Scientist: The starting design is a 94-residue minibinder against a YCII-related domain-containing protein from Blautia. How does it sit?

Target: MKYVLIFSDGESIEAETCETRKEAHEKMVKSYEKYYPEDQNETWADMSYLGEESALLYLNGDGTCCWSIYAV

Starting binder: SKLRYRFKNVNSASARLGKRIITAFFINPERALEILEEEGLEIETRDELEDLLNKRGIDFDDIISFFKELGLSSEEIDQIIEQQLAQVRELRNQ

Backbone model:
Amino acid sequence: MKYVLIFSDGESIEAETCETRKEAHEKMVKSYEKYYPEDQNETWADMSYLGEESALLYLNGDGTCCWSIYAV
Amino acid sequence: SKLRYRFKNVNSASARLGKRIITAFFINPERALEILEEEGLEIETRDELEDLLNKRGIDFDDIISFFKELGLSSEEIDQIIEQQLAQVRELRNQ
């Protein structure tokens, strides 16, 4: 009973094990907020989302970041 | 524990496609399906996924080893892969 938070910015895959879903979610939220652009426009914001077990963030320009949480 | 796997620094269009596919596959199966359909590609099984990625310079065994270093068992890794394959197949049938 463990959780895996997986993140990618397109250049690498980061993964981290967590003991609880809450821990994994909190880390996902903090990571999403860290990458969130200060000058994000409405189009990219509307295409982005931060959910319970996954997140997708369109950066200004061409980049994207993705997160997912797995229970294993 | 927290680990990072960096893709090889190869700038071919084929390698970039492979990176997009594997990244989306593990994180966002709806996005993975979109990419596969745009490129006229299809996967049903783990073997097909591995073949597609290996042809594009993404060594699938390195990905498996990465998850093992993180502390996942072979069974846990298989569970993730099969879950994502099932999601991609289900989304394709909608």

Colleague: Its first strand pairs with the target's strand around Ile13 and Ala15, while its first, fourth and fifth helices lie against the target's sheet. All structures and outcomes here are computed, not measured, with each effect drawn from comparing modelled interfaces. Each trial is judged against the reference, the best design so far.

Scientist: Binder Ser1 makes a backbone hydrogen bond with target Thr17. What does Ser1→Leu do?

Colleague: Predicted binding is about the same. Leucine keeps that bond and adds another through its backbone, so the side chain probably matters little.

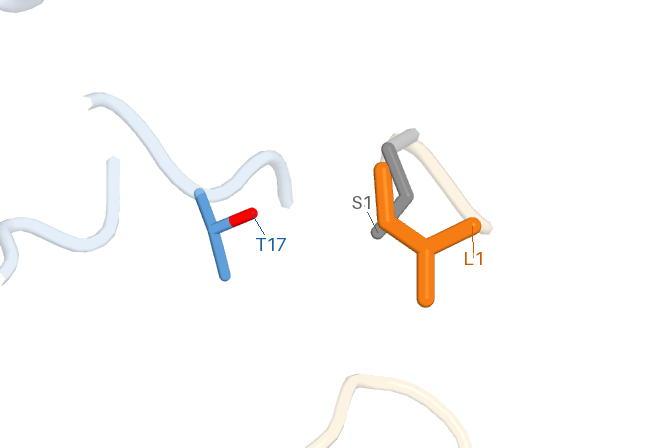
Ser1→Leu near target Thr17, with the old side chain gray, the new one orange and target residues blue. Here and below, any dashes link polar atoms that lie close in one sampled model; a bond that most other predictions lack is treated as absent in the text.

Scientist: And Phe25→Leu, in the first helix, where the ring only grazes target Tyr70?

Colleague: No real change is predicted. Leucine is just as peripheral, suggesting little was at stake.

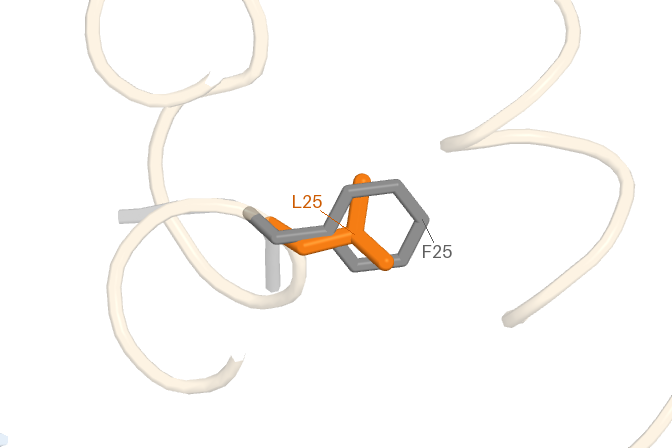
Phe25→Leu, with no target residue near enough to draw.

Scientist: Binder Leu72, in a loop, rests on target Lys2 and Val4. What about Leu72→Tyr?

Colleague: That is predicted to diminish binding. Tyrosine touches target Val72 instead, and binder Glu76 loses its salt bridge to target Lys2. The ring may be too bulky to sit where leucine does.

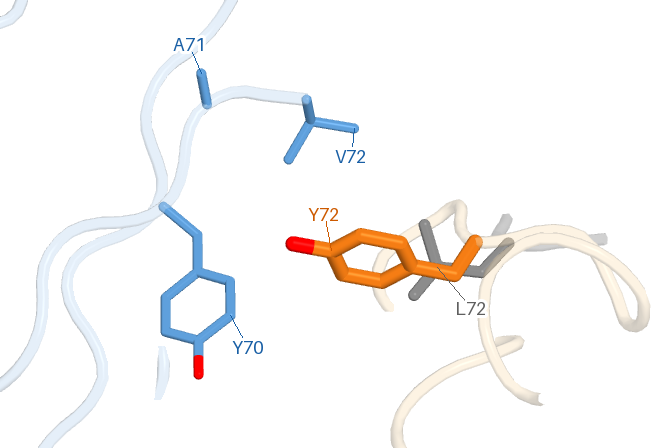
Leu72→Tyr near target Tyr70, Ala71 and Val72, with the old binder overlaid on the new pose.

Scientist: Binder Phe7, just past the first strand, lies against target Glu11, Ser12 and Ile13. How does Phe7→Leu fare?

Colleague: It is predicted to bind about as well. Leucine touches only Glu11 and keeps the backbone bond there, so the ring's wider reach seems dispensable.

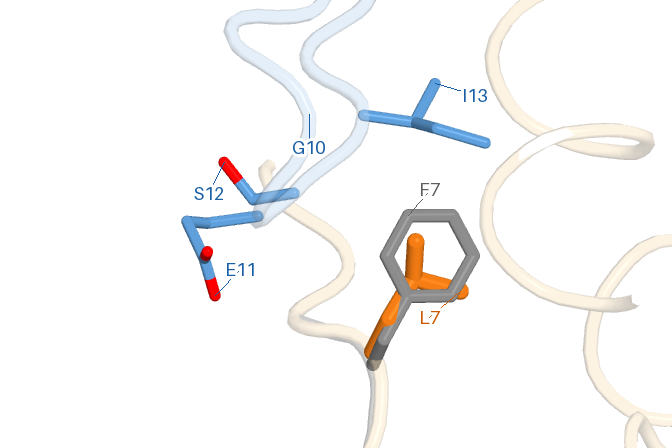
Phe7→Leu near target Gly10, Glu11, Ser12 and Ile13.

Scientist: In the fifth helix, Glu76 pairs with target Lys2 and touches target Val72. What happens with Glu76→Gln?

Colleague: Predicted binding holds steady. Neutral glutamine loses the salt bridge and only brushes Val72, which suggests the charge pair contributes little.

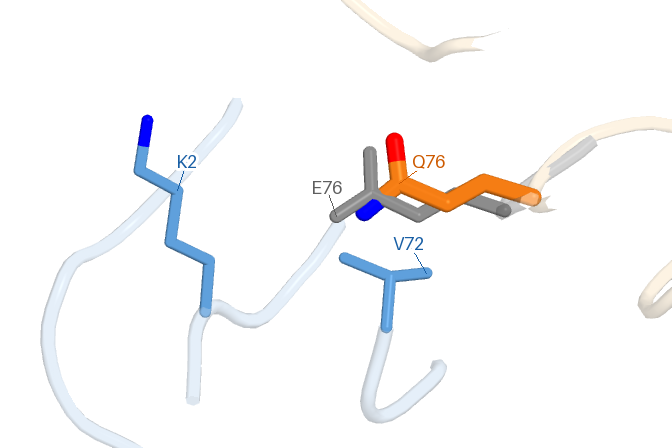
Glu76→Gln near target Lys2 and Val72.

Scientist: Phe26, in the first helix, hydrogen-bonds to target Tyr70 through its backbone. And Phe26→Leu?

Colleague: This substitution is predicted to boost binding, and it joins the reference. The same bond remains and nothing new appears, so the contacts don't explain the gain.

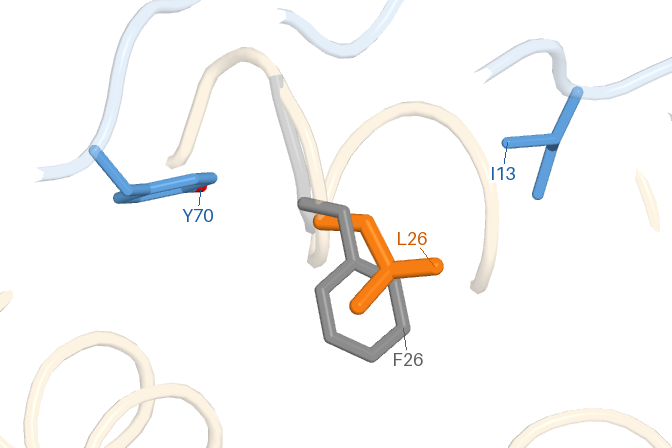
Phe26→Leu near target Ile13 and Tyr70.

Scientist: The binder's Lys2, on its first strand, forms a salt bridge with target Glu14 and leans on Glu16. What does Lys2→Ser do?

Colleague: It leaves predicted binding much as it was. Serine keeps only the Glu16 contact, so this bridge also looks optional.

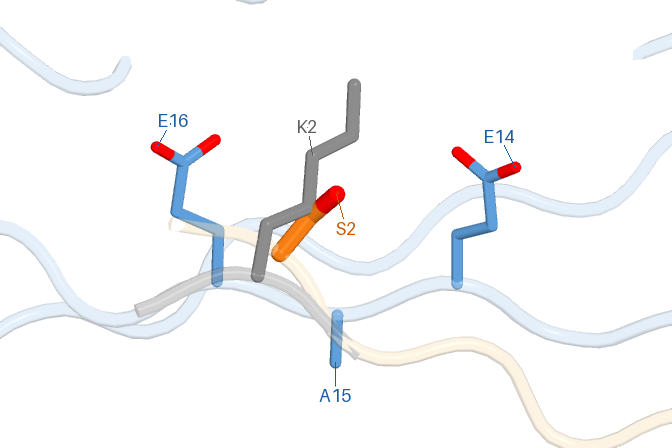
Lys2→Ser near target Glu14, Ala15 and Glu16.

Scientist: And Lys2→Val, against those same glutamates?

Colleague: The prediction hardly moves. Valine, a natural strand former, touches both without any charge pairing.

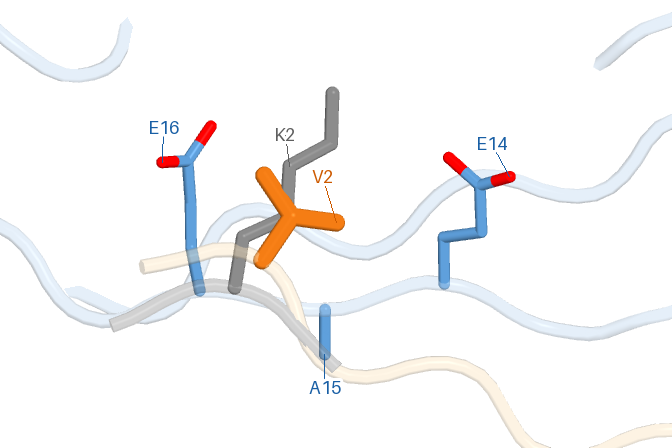
Lys2→Val near target Glu14, Ala15 and Glu16.

Scientist: What about Lys2→Gln there?

Colleague: Again, predicted binding is level. Glutamine hydrogen-bonds to Glu14 and rests on Glu16. The position seems indifferent to these chemistries, and lysine stays.

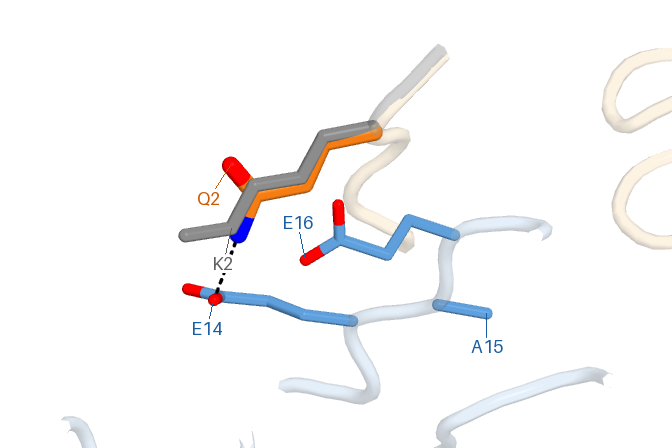
Lys2→Gln near target Glu14, Ala15 and Glu16.

Scientist: Lys19, in the first helix, has no lasting contact with the target. What follows from Lys19→Glu?

Colleague: No appreciable effect is predicted. Glutamate makes no lasting contact either, which probably explains why reversing the charge is tolerated.

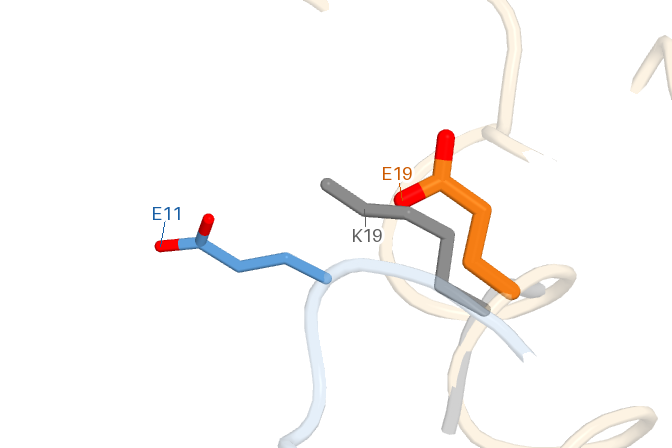
Lys19→Glu near target Glu11.

Scientist: Ile27, in that same helix, sits against target Ile6, Phe7, Ser8, Cys66, Trp67 and Ser68. How about Ile27→Tyr?

Colleague: It is predicted to bind neither better nor worse. Tyrosine keeps Cys66 and reaches Leu56 but leaves the others. New contacts elsewhere, including binder Leu26 on target Ile13, may offset that.

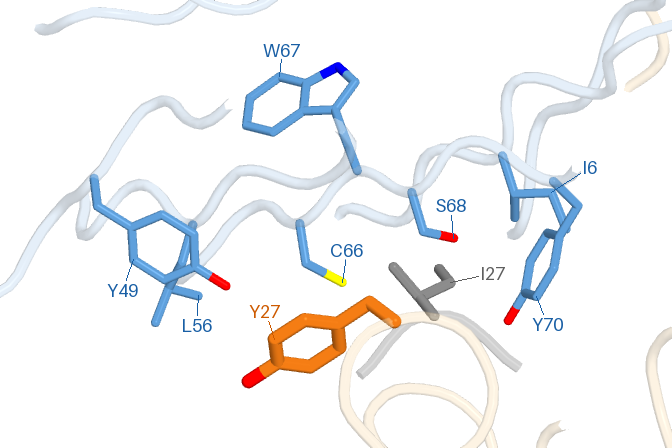
Ile27→Tyr near target Ile6, Tyr49, Leu56, Cys66, Trp67, Ser68 and Tyr70.

Scientist: Phe66, in the fourth helix, covers target Ile13 and Ala15. What does Phe66→Val do?

Colleague: The variant is predicted to bind worse. Valine has no stable contact with the target, and is likely too short to bury this hydrophobic patch.

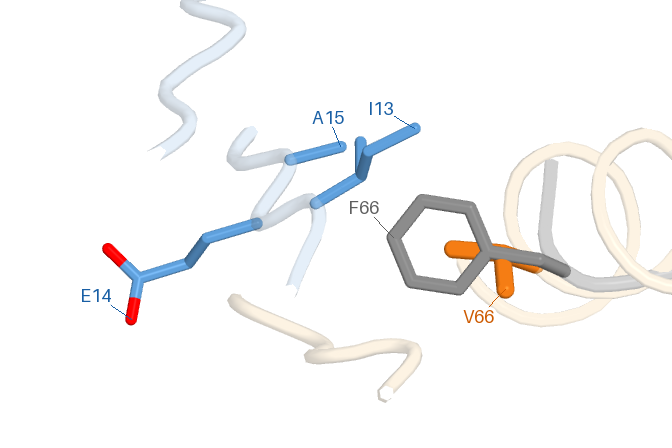
Phe66→Val near target Ile13, Glu14 and Ala15.

Scientist: With Leu26 in place, binder Glu76 still meets target Lys2 and Val72. How does Glu76→Gln fare in this background?

Colleague: Predicted binding is essentially unchanged. Glutamine rests on Val72, while the salt bridge goes, along with the contacts of binder Gly71 and Leu72 with target Lys2. Holding that lysine appears unnecessary.

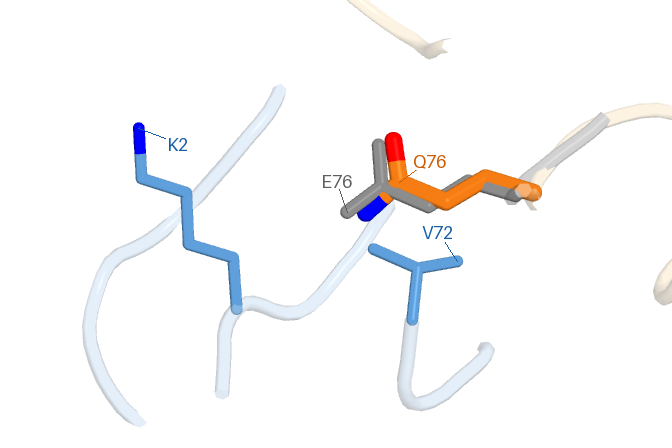
Glu76→Gln near target Lys2 and Val72.

Scientist: Arg4, on the binder's first strand, touches target Ser12 and forms a salt bridge with Glu14. And Arg4→Tyr?

Colleague: It makes little difference to predicted binding. Tyrosine simply lies against Glu14, apparently an adequate replacement.

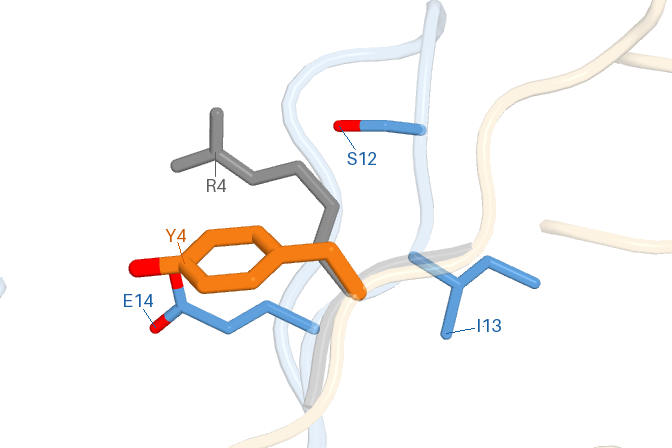
Arg4→Tyr near target Ser12, Ile13 and Glu14.

Scientist: What about Arg4→Leu, facing the same pair?

Colleague: That too is predicted to match the reference. Leucine touches both residues without a charge, so the strand pairing probably depends more on backbone bonds than on these salt bridges.

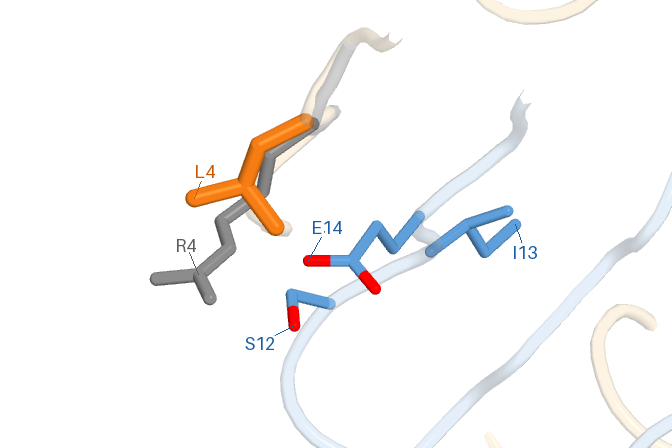
Arg4→Leu near target Ser12, Ile13 and Glu14.

Scientist: Back at binder Glu76, beside target Lys2 and Val72, what does Glu76→Tyr do?

Colleague: It is predicted to diminish binding. Tyrosine touches Val72 and hydrogen-bonds to the backbone of target Ala71, while the contacts with target Lys2 disappear. Glutamine sheds those at no predicted cost, so the likelier cause is the ring's bulk shifting the binder.

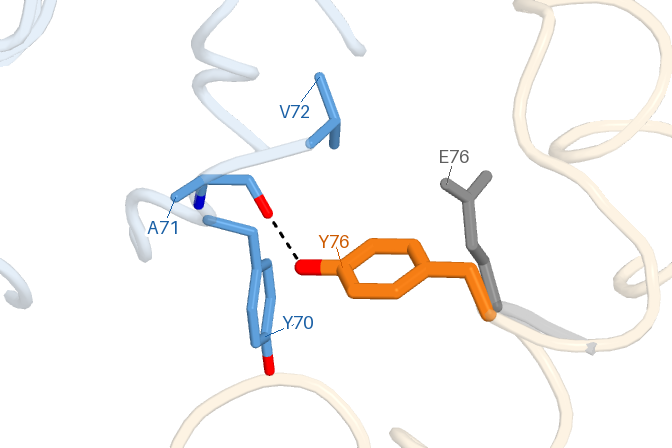
Glu76→Tyr near target Tyr70, Ala71 and Val72, with the old binder overlaid on the new pose.

Scientist: Binder Ile27 still lies against target Ile6 to Ser8 and Cys66 to Ser68. What happens with Ile27→Ala?

Colleague: The design is predicted to bind far better and becomes the reference. Alanine keeps the Cys66 contact, and its backbone now hydrogen-bonds with the backbones of Trp67 and Ser68. A small side chain probably lets the main chain approach closely enough to bond, which neither isoleucine nor tyrosine achieves.

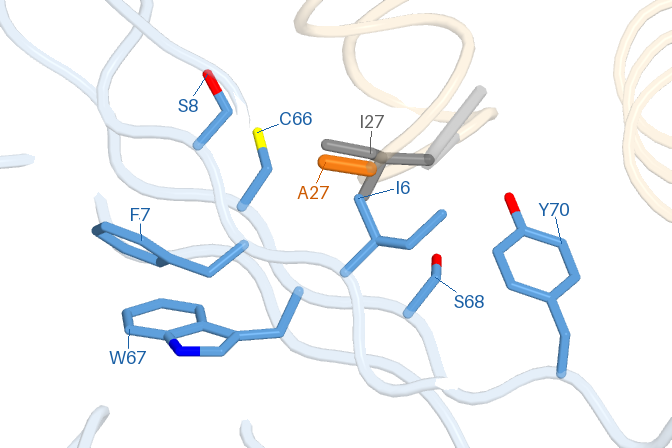
Ile27→Ala near target Ile6, Phe7, Ser8, Cys66, Trp67, Ser68 and Tyr70.

Scientist: Gln84, in the fifth helix, touches target Tyr70 and hydrogen-bonds to it. And Gln84→Ala?

Colleague: A boost in binding is predicted, so the substitution is kept. Alanine loses the hydrogen bond but still touches Tyr70. Binder Leu26 and Ala27 now reach target Ile6, and Ala27 also meets target Phe7, so removing bulk may let the surfaces settle closer.

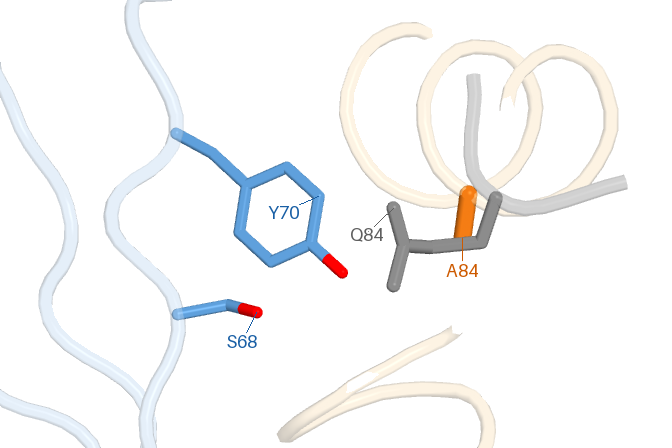
Gln84→Ala near target Ser68 and Tyr70.

Scientist: Which design comes out best overall?

Colleague: The one carrying Phe26→Leu, Ile27→Ala and Gln84→Ala. It is predicted to bind far better than the start, and its interface is modelled with confidence.

Final binder: SKLRYRFKNVNSASARLGKRIITAFLANPERALEILEEEGLEIETRDELEDLLNKRGIDFDDIISFFKELGLSSEEIDQIIEQALAQVRELRNQ

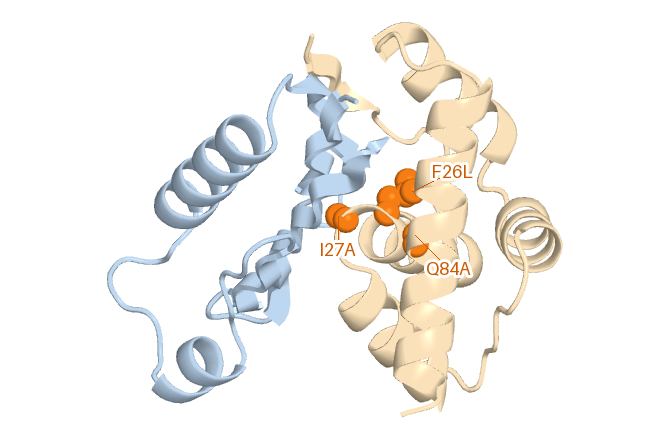
The final complex, with the target pale blue, the binder pale orange and the changed side chains as orange spheres.

Scientist: So what does this target want from a binder?

Colleague: The predictions favor a strand whose backbone pairs with target Ile13, Ala15 and Thr17, plus a close fit against the sheet. That means alanine at binder position 27, with its backbone bonded to target Trp67 and Ser68, alanine at 84 against target Tyr70, and leucine rather than phenylalanine at 26. They also favor a large hydrophobic side chain at binder 66, over target Ala15, and leucine at 72, against target Val4.

The salt bridges from binder positions 2, 4 and 76 each look expendable, and positions 1, 7, 19 and 25 tolerate the substitutions tried. The changes to avoid, by these predictions, are shrinking binder Phe66 to valine and putting a bulky tyrosine at 72 or 76.